# Nanobody design against enterobactin synthase component D

The nanobody covers a mostly helical surface of enterobactin synthase component D from Pseudoduganella namucuonensis. The site joins the N-terminal helix to a second helix and an adjoining loop, mixing aliphatic and aromatic side chains with a few charges. All structures and binding outcomes here are computed, and none is measured.

Target sequence: MDDSLASNIADTIIDQHERQLLAGPWRFSQGLSLVFSAKESFFKAAFPLVKRYFDFDGVRMVDIDYAAKRFSLRVAEPLAPELPRGRILTGSFQYDEKSVFTVLAQRPSLS

Starting nanobody: EVQLVESGGGLVQAGGSLRLSCVASGITFDFYFTAWYRQPPGNERDWVATIMFSSAYYADSVKGRFTVSRDNAKNTLYLQMNSLEPEDTATYYCWDKKFEIWGQGTLVTVSS

Computed backbone of the complex, before any changes:
Amino acid sequence: MDDSLASNIADTIIDQHERQLLAGPWRFSQGLSLVFSAKESFFKAAFPLVKRYFDFDGVRMVDIDYAAKRFSLRVAEPLAPELPRGRILTGSFQYDEKSVFTVLAQRPSLS
Amino acid sequence: EVQLVESGGGLVQAGGSLRLSCVASGITFDFYFTAWYRQPPGNERDWVATIMFSSAYYADSVKGRFTVSRDNAKNTLYLQMNSLEPEDTATYYCWDKKFEIWGQGTLVTVSS
Repeated sequence: MDDSLASNIADTIIDQHERQLLAGPWRFSQGLSLVFSAKESFFKAAFPLVKRYFDFDGVRMVDIDYAAKRFSLRVAEPLAPELPRGRILTGSFQYDEKSVFTVLAQRPSLS
Repeated sequence: EVQLVESGGGLVQAGGSLRLSCVASGITFDFYFTAWYRQPPGNERDWVATIMFSSAYYADSVKGRFTVSRDNAKNTLYLQMNSLEPEDTATYYCWDKKFEIWGQGTLVTVSS
């Protein structure tokens, strides 16, 4: 994701708190790619339970550990009985010079 | 002013196909976070499909039959609808998250 695209779409993907979280060691466009990829991983895993569209504000990035390559998401609204507001899901990430890849560590269907 | 205009609706027999278009006007836009919804006569607006950056997602009722795509060079979002059923009869709308705007809709009628 280039810097111009990242600036144009950032408010679609992240809120003010998530933006502050991305003030770490990475370029903003890399950080935004991480949040986008993490939320996409969440959508793929959660959609079979929710069975309706929910956008990027249904889940929030709340922690990034760059050294351990892990992240945490918090469910921001009740999406399904298995996904109540406040539930934390963790995952891991990998990256190269062009891309960020994420995997959730937990399936939303398991309590 | 940014506007979304849907077209391509019409009358088609069950089993047929249509391709809907949603064209943005006012500024250049890339359709990175956009969706198709439909409103059957006398019913609420239902989600159909979403395109988010590089991925597409579909409601269960249309999965495998409908495909969403975009052509940024033409400033256009598409919905390819195959194997149409009478239950697909609705006014179809495109919606954009960035600008939080709806199109005016295009009517699709599927006859048995």

Numbering runs sequentially along each chain, without an antibody scheme. Every swap is in the binder, and each candidate is built on and compared with the current lead, initially the starting nanobody.

## 1. Tyr57→Lys

Binder Tyr57, in CDR2, grazes target Glu40, Phe43 and Lys44. The swap is disfavored by the calculation. No reliable pose emerges, but a positive charge may sit poorly beside target Lys44.

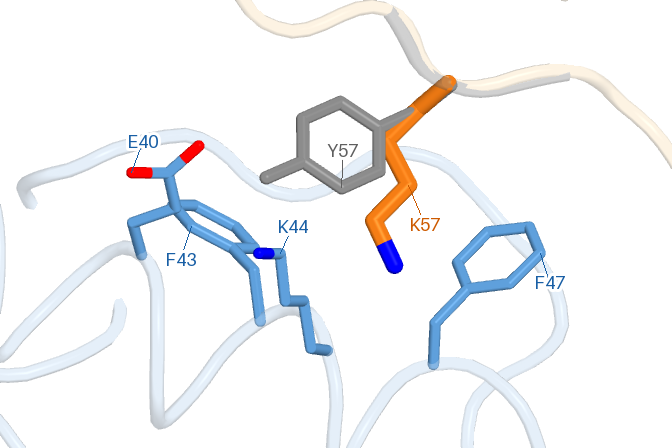
Tyr57→Lys is overlaid on the lead's pose near target Glu40, Phe43, Lys44 and Phe47, with the old side chain gray, the new one orange and the target blue. Each close-up shows one of several predicted models, with close polar atoms joined by dashes; the text follows the consensus of the predictions, so the two can differ.

## 2. Phe33→Ala

In CDR1, Phe33 rests against target Ile9, Thr12, Ile13, Phe36 and Phe56. Predicted binding is weaker with alanine, and the binder's placement becomes uncertain. A lone methyl group probably covers too little of this hydrophobic patch.

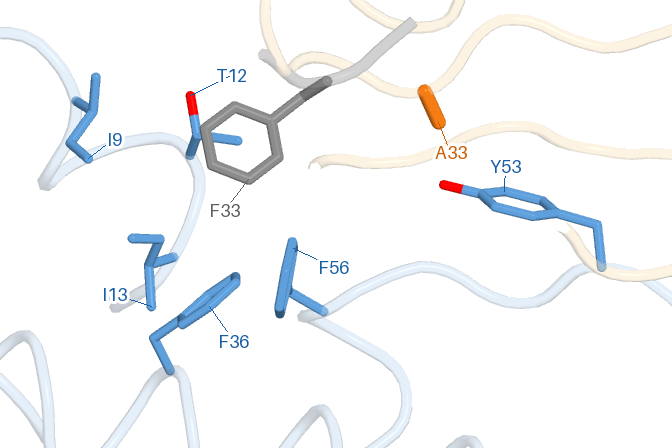
Phe33→Ala is shown with target Ile9, Thr12, Ile13, Phe36 and Phe56.

## 3. Tyr32→Met, Ser55→Ala, Tyr57→Phe

CDR1's Tyr32 leans on target Leu5. In CDR2, Ser55 hydrogen-bonds to target Glu40, which Tyr57 brushes. This candidate is inferior by the score and has no dependable pose. All three swaps remove a hydroxyl, and alanine cannot keep serine's bond, but their effects cannot be separated.

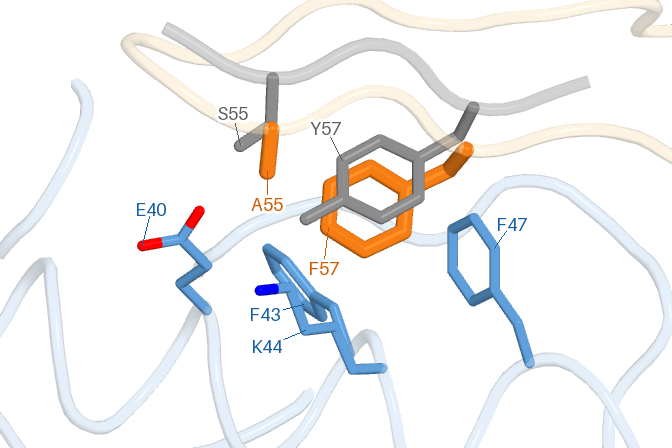
Tyr57→Phe and Ser55→Ala appear beside target Glu40, Phe43, Lys44 and Phe47.

## 4. Ser55→Thr, Tyr57→Asn, Tyr58→Leu

These CDR2 swaps replace the serine bonded to target Glu40 and two lightly engaged tyrosines, with Tyr58 skimming target Phe47. Predicted affinity decreases, and the docking is unresolved. Threonine retains a hydroxyl, so the loss of two rings is a plausible, unproven cause.

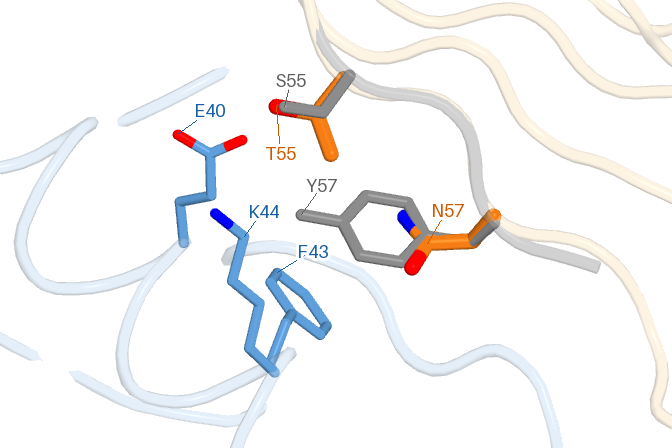
Tyr57→Asn and Ser55→Thr are overlaid on the lead's pose by target Glu40, Phe43 and Lys44.

## 5. Tyr32→His, Met52→Lys, Tyr57→Lys

CDR2's Met52 lies against target Phe43 and Phe56, while Tyr32 meets target Leu5 and Tyr57 lightly contacts the second helix. The combination is predicted to be damaging and yields no trustworthy pose. Lys57 is already unfavorable alone, so little can be inferred about the other swaps.

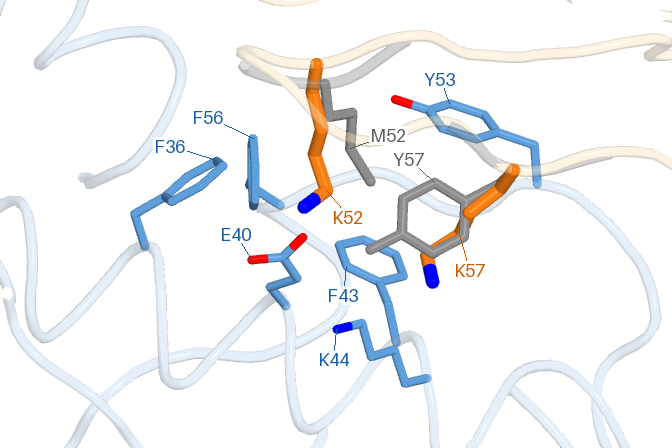
Met52→Lys and Tyr57→Lys are overlaid on the lead's pose among target Glu40, Phe43, Lys44 and Phe56.

## 6. Tyr57→Thr

A short, neutral side chain replaces the ring skirting target Glu40, Phe43 and Lys44. The calculation disfavors it and settles on no clear pose. Charge therefore cannot explain every loss here, and the ring may matter more than its light contacts suggest.

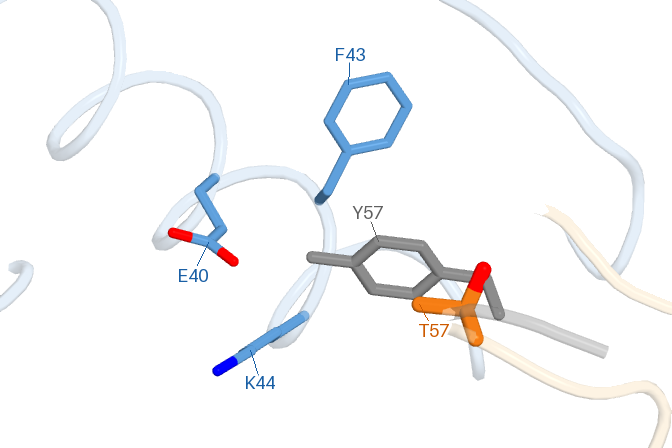
Tyr57→Thr is shown against target Glu40, Phe43 and Lys44.

## 7. Phe29→Tyr, Met52→Arg, Ser55→Asn

CDR1's Phe29 has no lasting target contact, Met52 touches target Phe43 and Phe56, and Ser55 bonds to target Glu40. Predicted binding is far stronger, and this candidate becomes the current lead, carrying all three swaps forward.

Arg52 keeps both phenylalanine contacts and forms a salt bridge with target Glu40. It also hydrogen-bonds to target Tyr53 and the backbone of target Phe54. Asn55 preserves the Glu40 bond, while Tyr29 makes no steady contact. Elsewhere, binder Phe53 reaches target Met1, and framework Trp47 loses target Arg52.

Arginine's long stem and flat, hydrogen-donating tip suit an aromatic site bordered by an acid. It is the likeliest contributor, although no candidate isolates it.

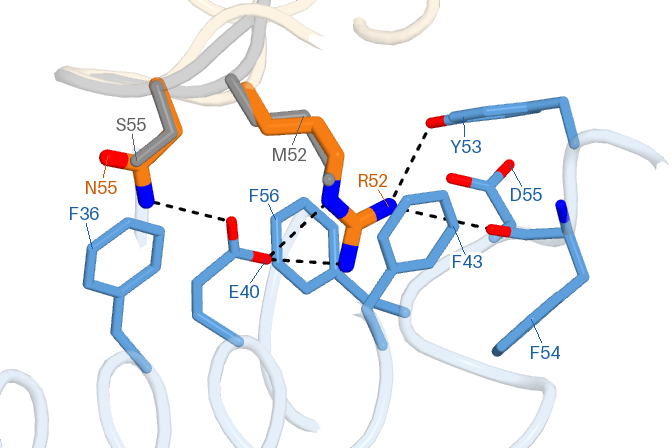
Met52→Arg and Ser55→Asn are shown with target Glu40, Phe43, Tyr53, Phe54 and Phe56.

## 8. Tyr57→Trp

In the current lead, Tyr57 hydrogen-bonds to target Glu40 and presses against Glu40, Phe43 and Lys44. Tryptophan is predicted to be tolerated, with about the same result, so tyrosine stays. Trp57 retains the bond and the packing against target Phe43 and Lys44, suggesting that either ring can supply a broad face and a donor.

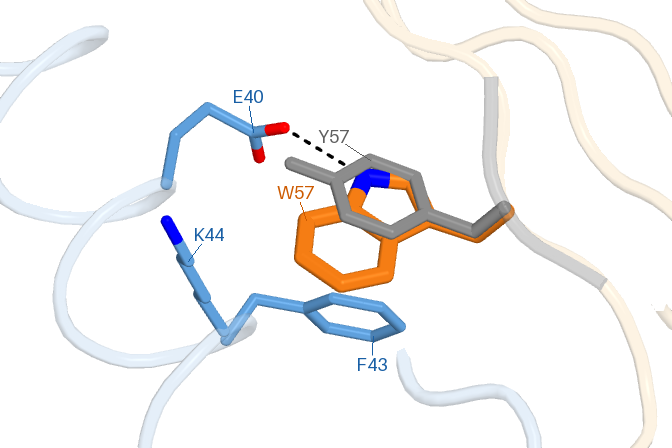
Tyr57→Trp appears next to target Glu40, Phe43 and Lys44.

## 9. Arg52→Tyr, Phe53→Thr, Asn55→Phe

Arg52 and Asn55 both engage target Glu40, and CDR2's Phe53 covers target Met1, Leu5, Ile9 and Phe36. Predicted affinity decreases sharply, with no credible pose. The salt bridge, the Asn55 donor and a large hydrophobic side chain disappear together, and any of these could matter.

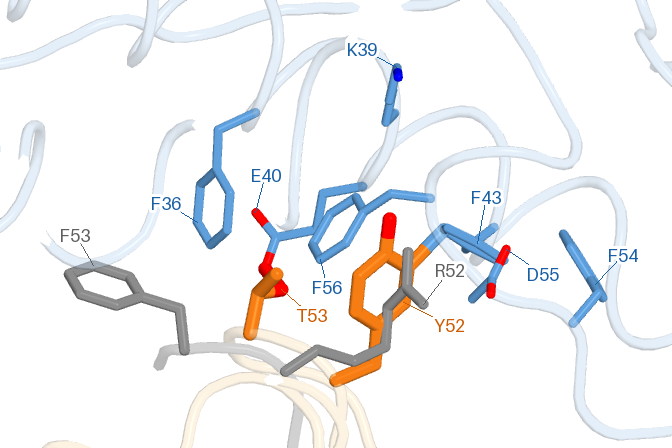
Arg52→Tyr and Phe53→Thr are shown among target Phe36, Glu40, Phe43 and Phe56.

## 10. Ser54→Ala

Ser54 in CDR2 makes only glancing contact with target Phe36. Predicted binding is essentially unchanged, and the current lead keeps serine. Ala54 has no persistent target contact, so the hydroxyl seems to contribute little.

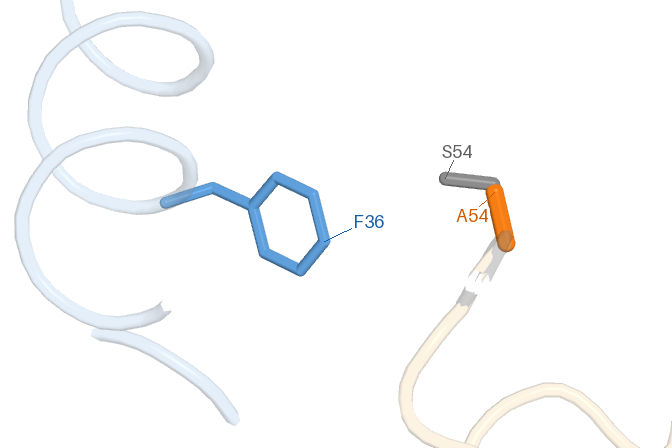
Ser54→Ala is shown near target Phe36.

## 11. Asn55→Lys, Tyr57→Gln, Lys97→Leu

Asn55 and Tyr57 donate hydrogen bonds to target Glu40, and CDR3's Lys97 forms a salt bridge with target Asp55. The candidate is far inferior by the score and cannot be placed reliably. Leucine cannot pair with an acid and glutamine lacks a ring, though neither can be blamed alone.

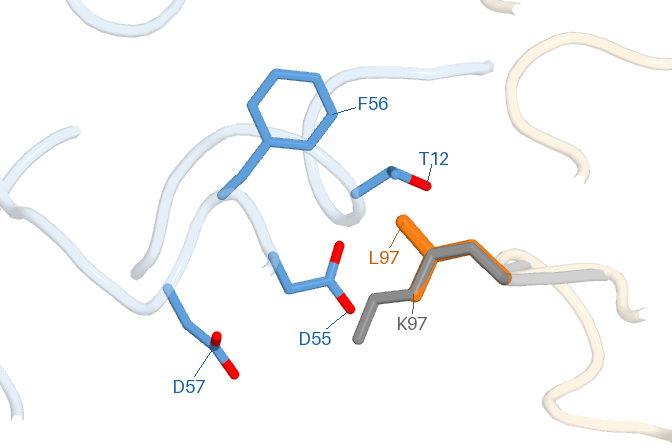
Lys97→Leu is overlaid on the lead's pose beside target Thr12, Asp55 and Phe56.

## 12. Tyr57→Lys

This swap recurs with Tyr57 now bonded to target Glu40 and seated against target Phe43 and Lys44. The calculation strongly disfavors it, leaving the pose undetermined. Any attraction to Glu40 apparently fails to compensate for the missing ring.

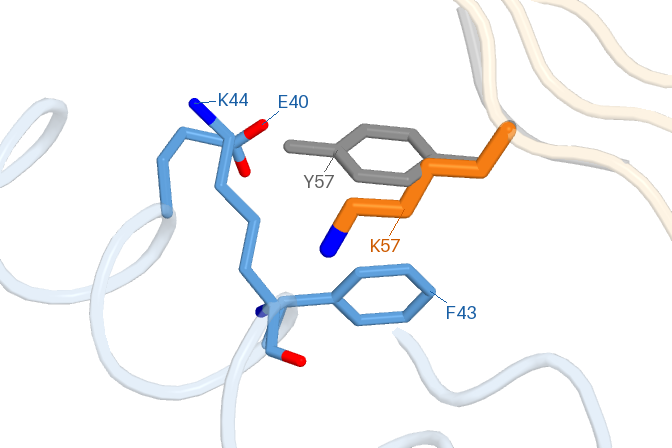
Tyr57→Lys is overlaid on the lead's pose by target Glu40, Phe43 and Lys44.

## 13. Tyr32→Ile, Phe33→Thr, Tyr57→Ile

Tyr32 contacts target Leu5, Phe33 spans target Ile9, Thr12, Ile13 and Phe56, and Tyr57 sits by target Glu40. Predicted binding is much weaker, and no convincing complex forms. Ile57 offers neither ring nor donor, and Thr33 brings polarity to an oily patch, so several causes are possible.

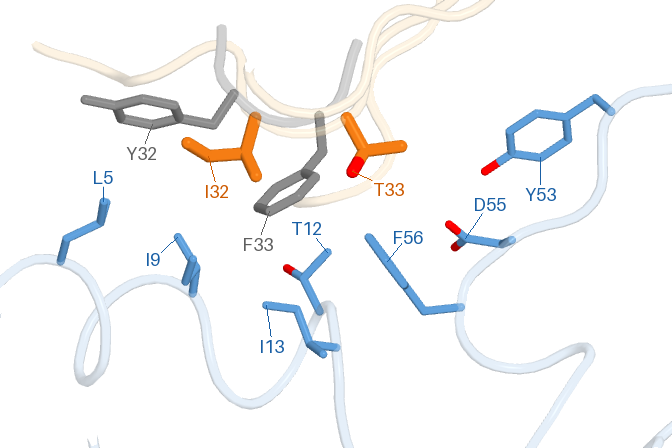
Phe33→Thr and Tyr32→Ile appear with target Leu5, Ile9, Thr12, Ile13 and Phe56.

## 14. Phe53→Leu

Binder Phe53 lies across target Met1, Leu5, Ile9 and Phe36. The swap is favored by the calculation, and Leu53 joins the current lead. It touches only target Ile9 and Phe36, and binder Arg52 loses its hydrogen bond to target Tyr53. These reduced contacts do not explain the gain, though leucine may simply fit more comfortably.

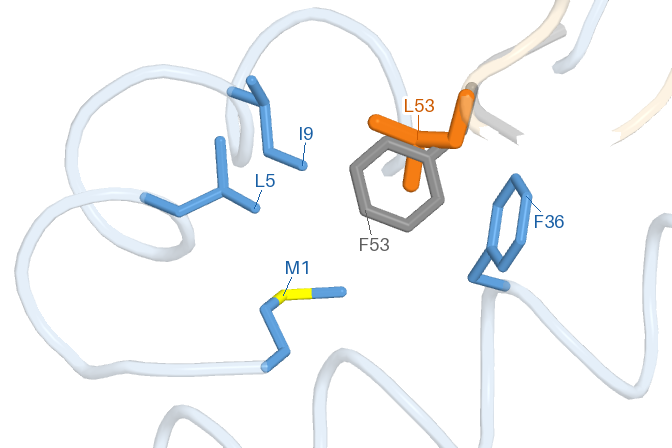
Phe53→Leu is shown with target Met1, Leu5, Ile9 and Phe36.

## 15. Thr50→Ile, Arg52→Gln, Asn55→His

CDR2's Thr50 rests on target Tyr53. Arg52 links target Glu40 to the Phe54 backbone amid aromatic rings, and Asn55 also bonds to Glu40. The swaps are predicted to be highly damaging, and no firm pose results. Shorter, neutral glutamine cannot make the salt bridge, which is a likely but unisolated cause.

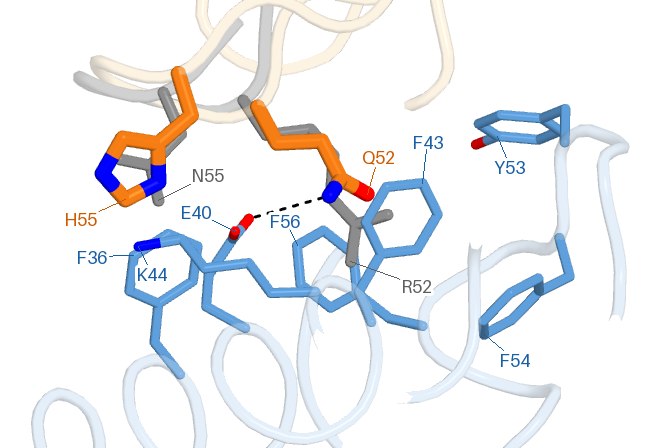
Arg52→Gln and Asn55→His are shown among target Glu40, Phe43, Tyr53, Phe54 and Phe56.

## 16. Asp30→Pro, Phe33→Val, Thr34→Ala

Of these CDR1 residues, only Phe33 steadily touches the target, at Ile9, Thr12, Ile13 and Phe56. Predicted affinity increases, and all three swaps enter the current lead.

Val33 contacts just target Thr12 and Phe56, while Pro30 and Ala34 form no lasting contacts. Binder Tyr29 now hydrogen-bonds to target Ser4 and packs against target Leu5 and Asn8. CDR3's Lys98 loses its earlier hydrogen bond to target Asn8, although the final model shows one to that residue's backbone.

The swaps may together reshape CDR1 and bring Tyr29 onto the helix. Valine also keeps more hydrophobic bulk than the disfavored alanine, but no single swap can take the credit.

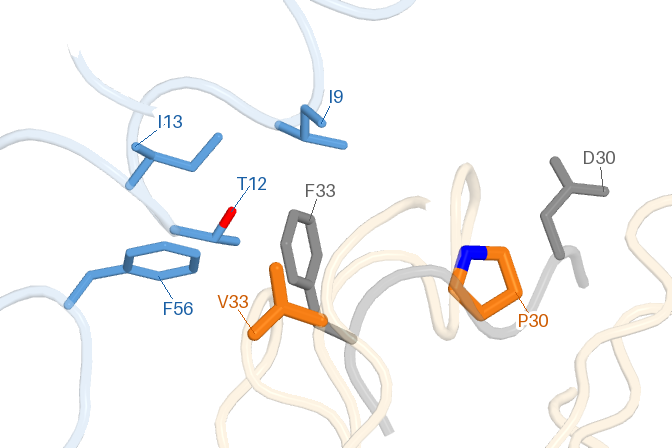
Phe33→Val and Asp30→Pro appear with target Ile9, Thr12, Ile13 and Phe56.

## What this target wants

Candidate 16 is the best design overall, with a confidently modelled interface and far stronger predicted binding than the start. It carries Tyr29, Pro30, Val33, Ala34, Arg52, Leu53 and Asn55.

Final sequence: EVQLVESGGGLVQAGGSLRLSCVASGITYPFYVAAWYRQPPGNERDWVATIRLSNAYYADSVKGRFTVSRDNAKNTLYLQMNSLEPEDTATYYCWDKKFEIWGQGTLVTVSS

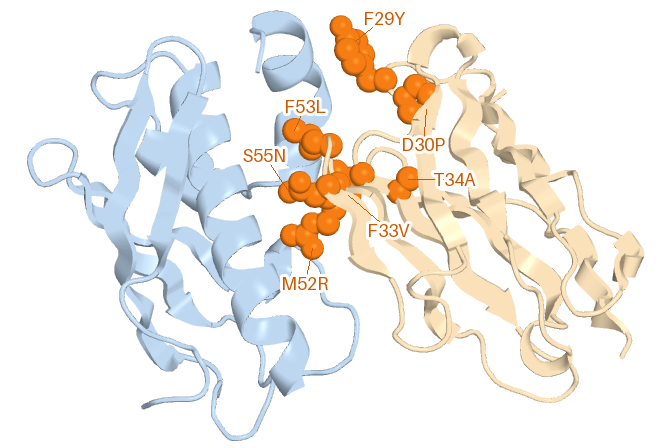
The final complex shows the target in pale blue and the binder in pale orange, with side chains that differ from the start as orange spheres.

The predictions favor a CDR2 that surrounds target Glu40 with donors: Arg52 for the salt bridge, Asn55 for a hydrogen bond, and tyrosine or tryptophan at 57, whose ring also covers target Phe43 and Lys44.

On the hydrophobic patch, the favored design uses moderate aliphatic side chains, with Leu53 against target Ile9 and Phe36, and Val33, tested only with its CDR1 partners, against target Thr12 and Phe56. Binder Tyr29 and Tyr32 line the N-terminal helix. Binder Trp47 and Thr50 meet target Tyr53, Lys97 pairs with target Asp55, and Lys98 bonds to the target Asn8 backbone, though none of these is tested alone.

The calculation argues against lysine or threonine at binder position 57 and alanine at 33. Less directly, it argues against combinations that remove Arg52 or Lys97, the partners of the target's two acids.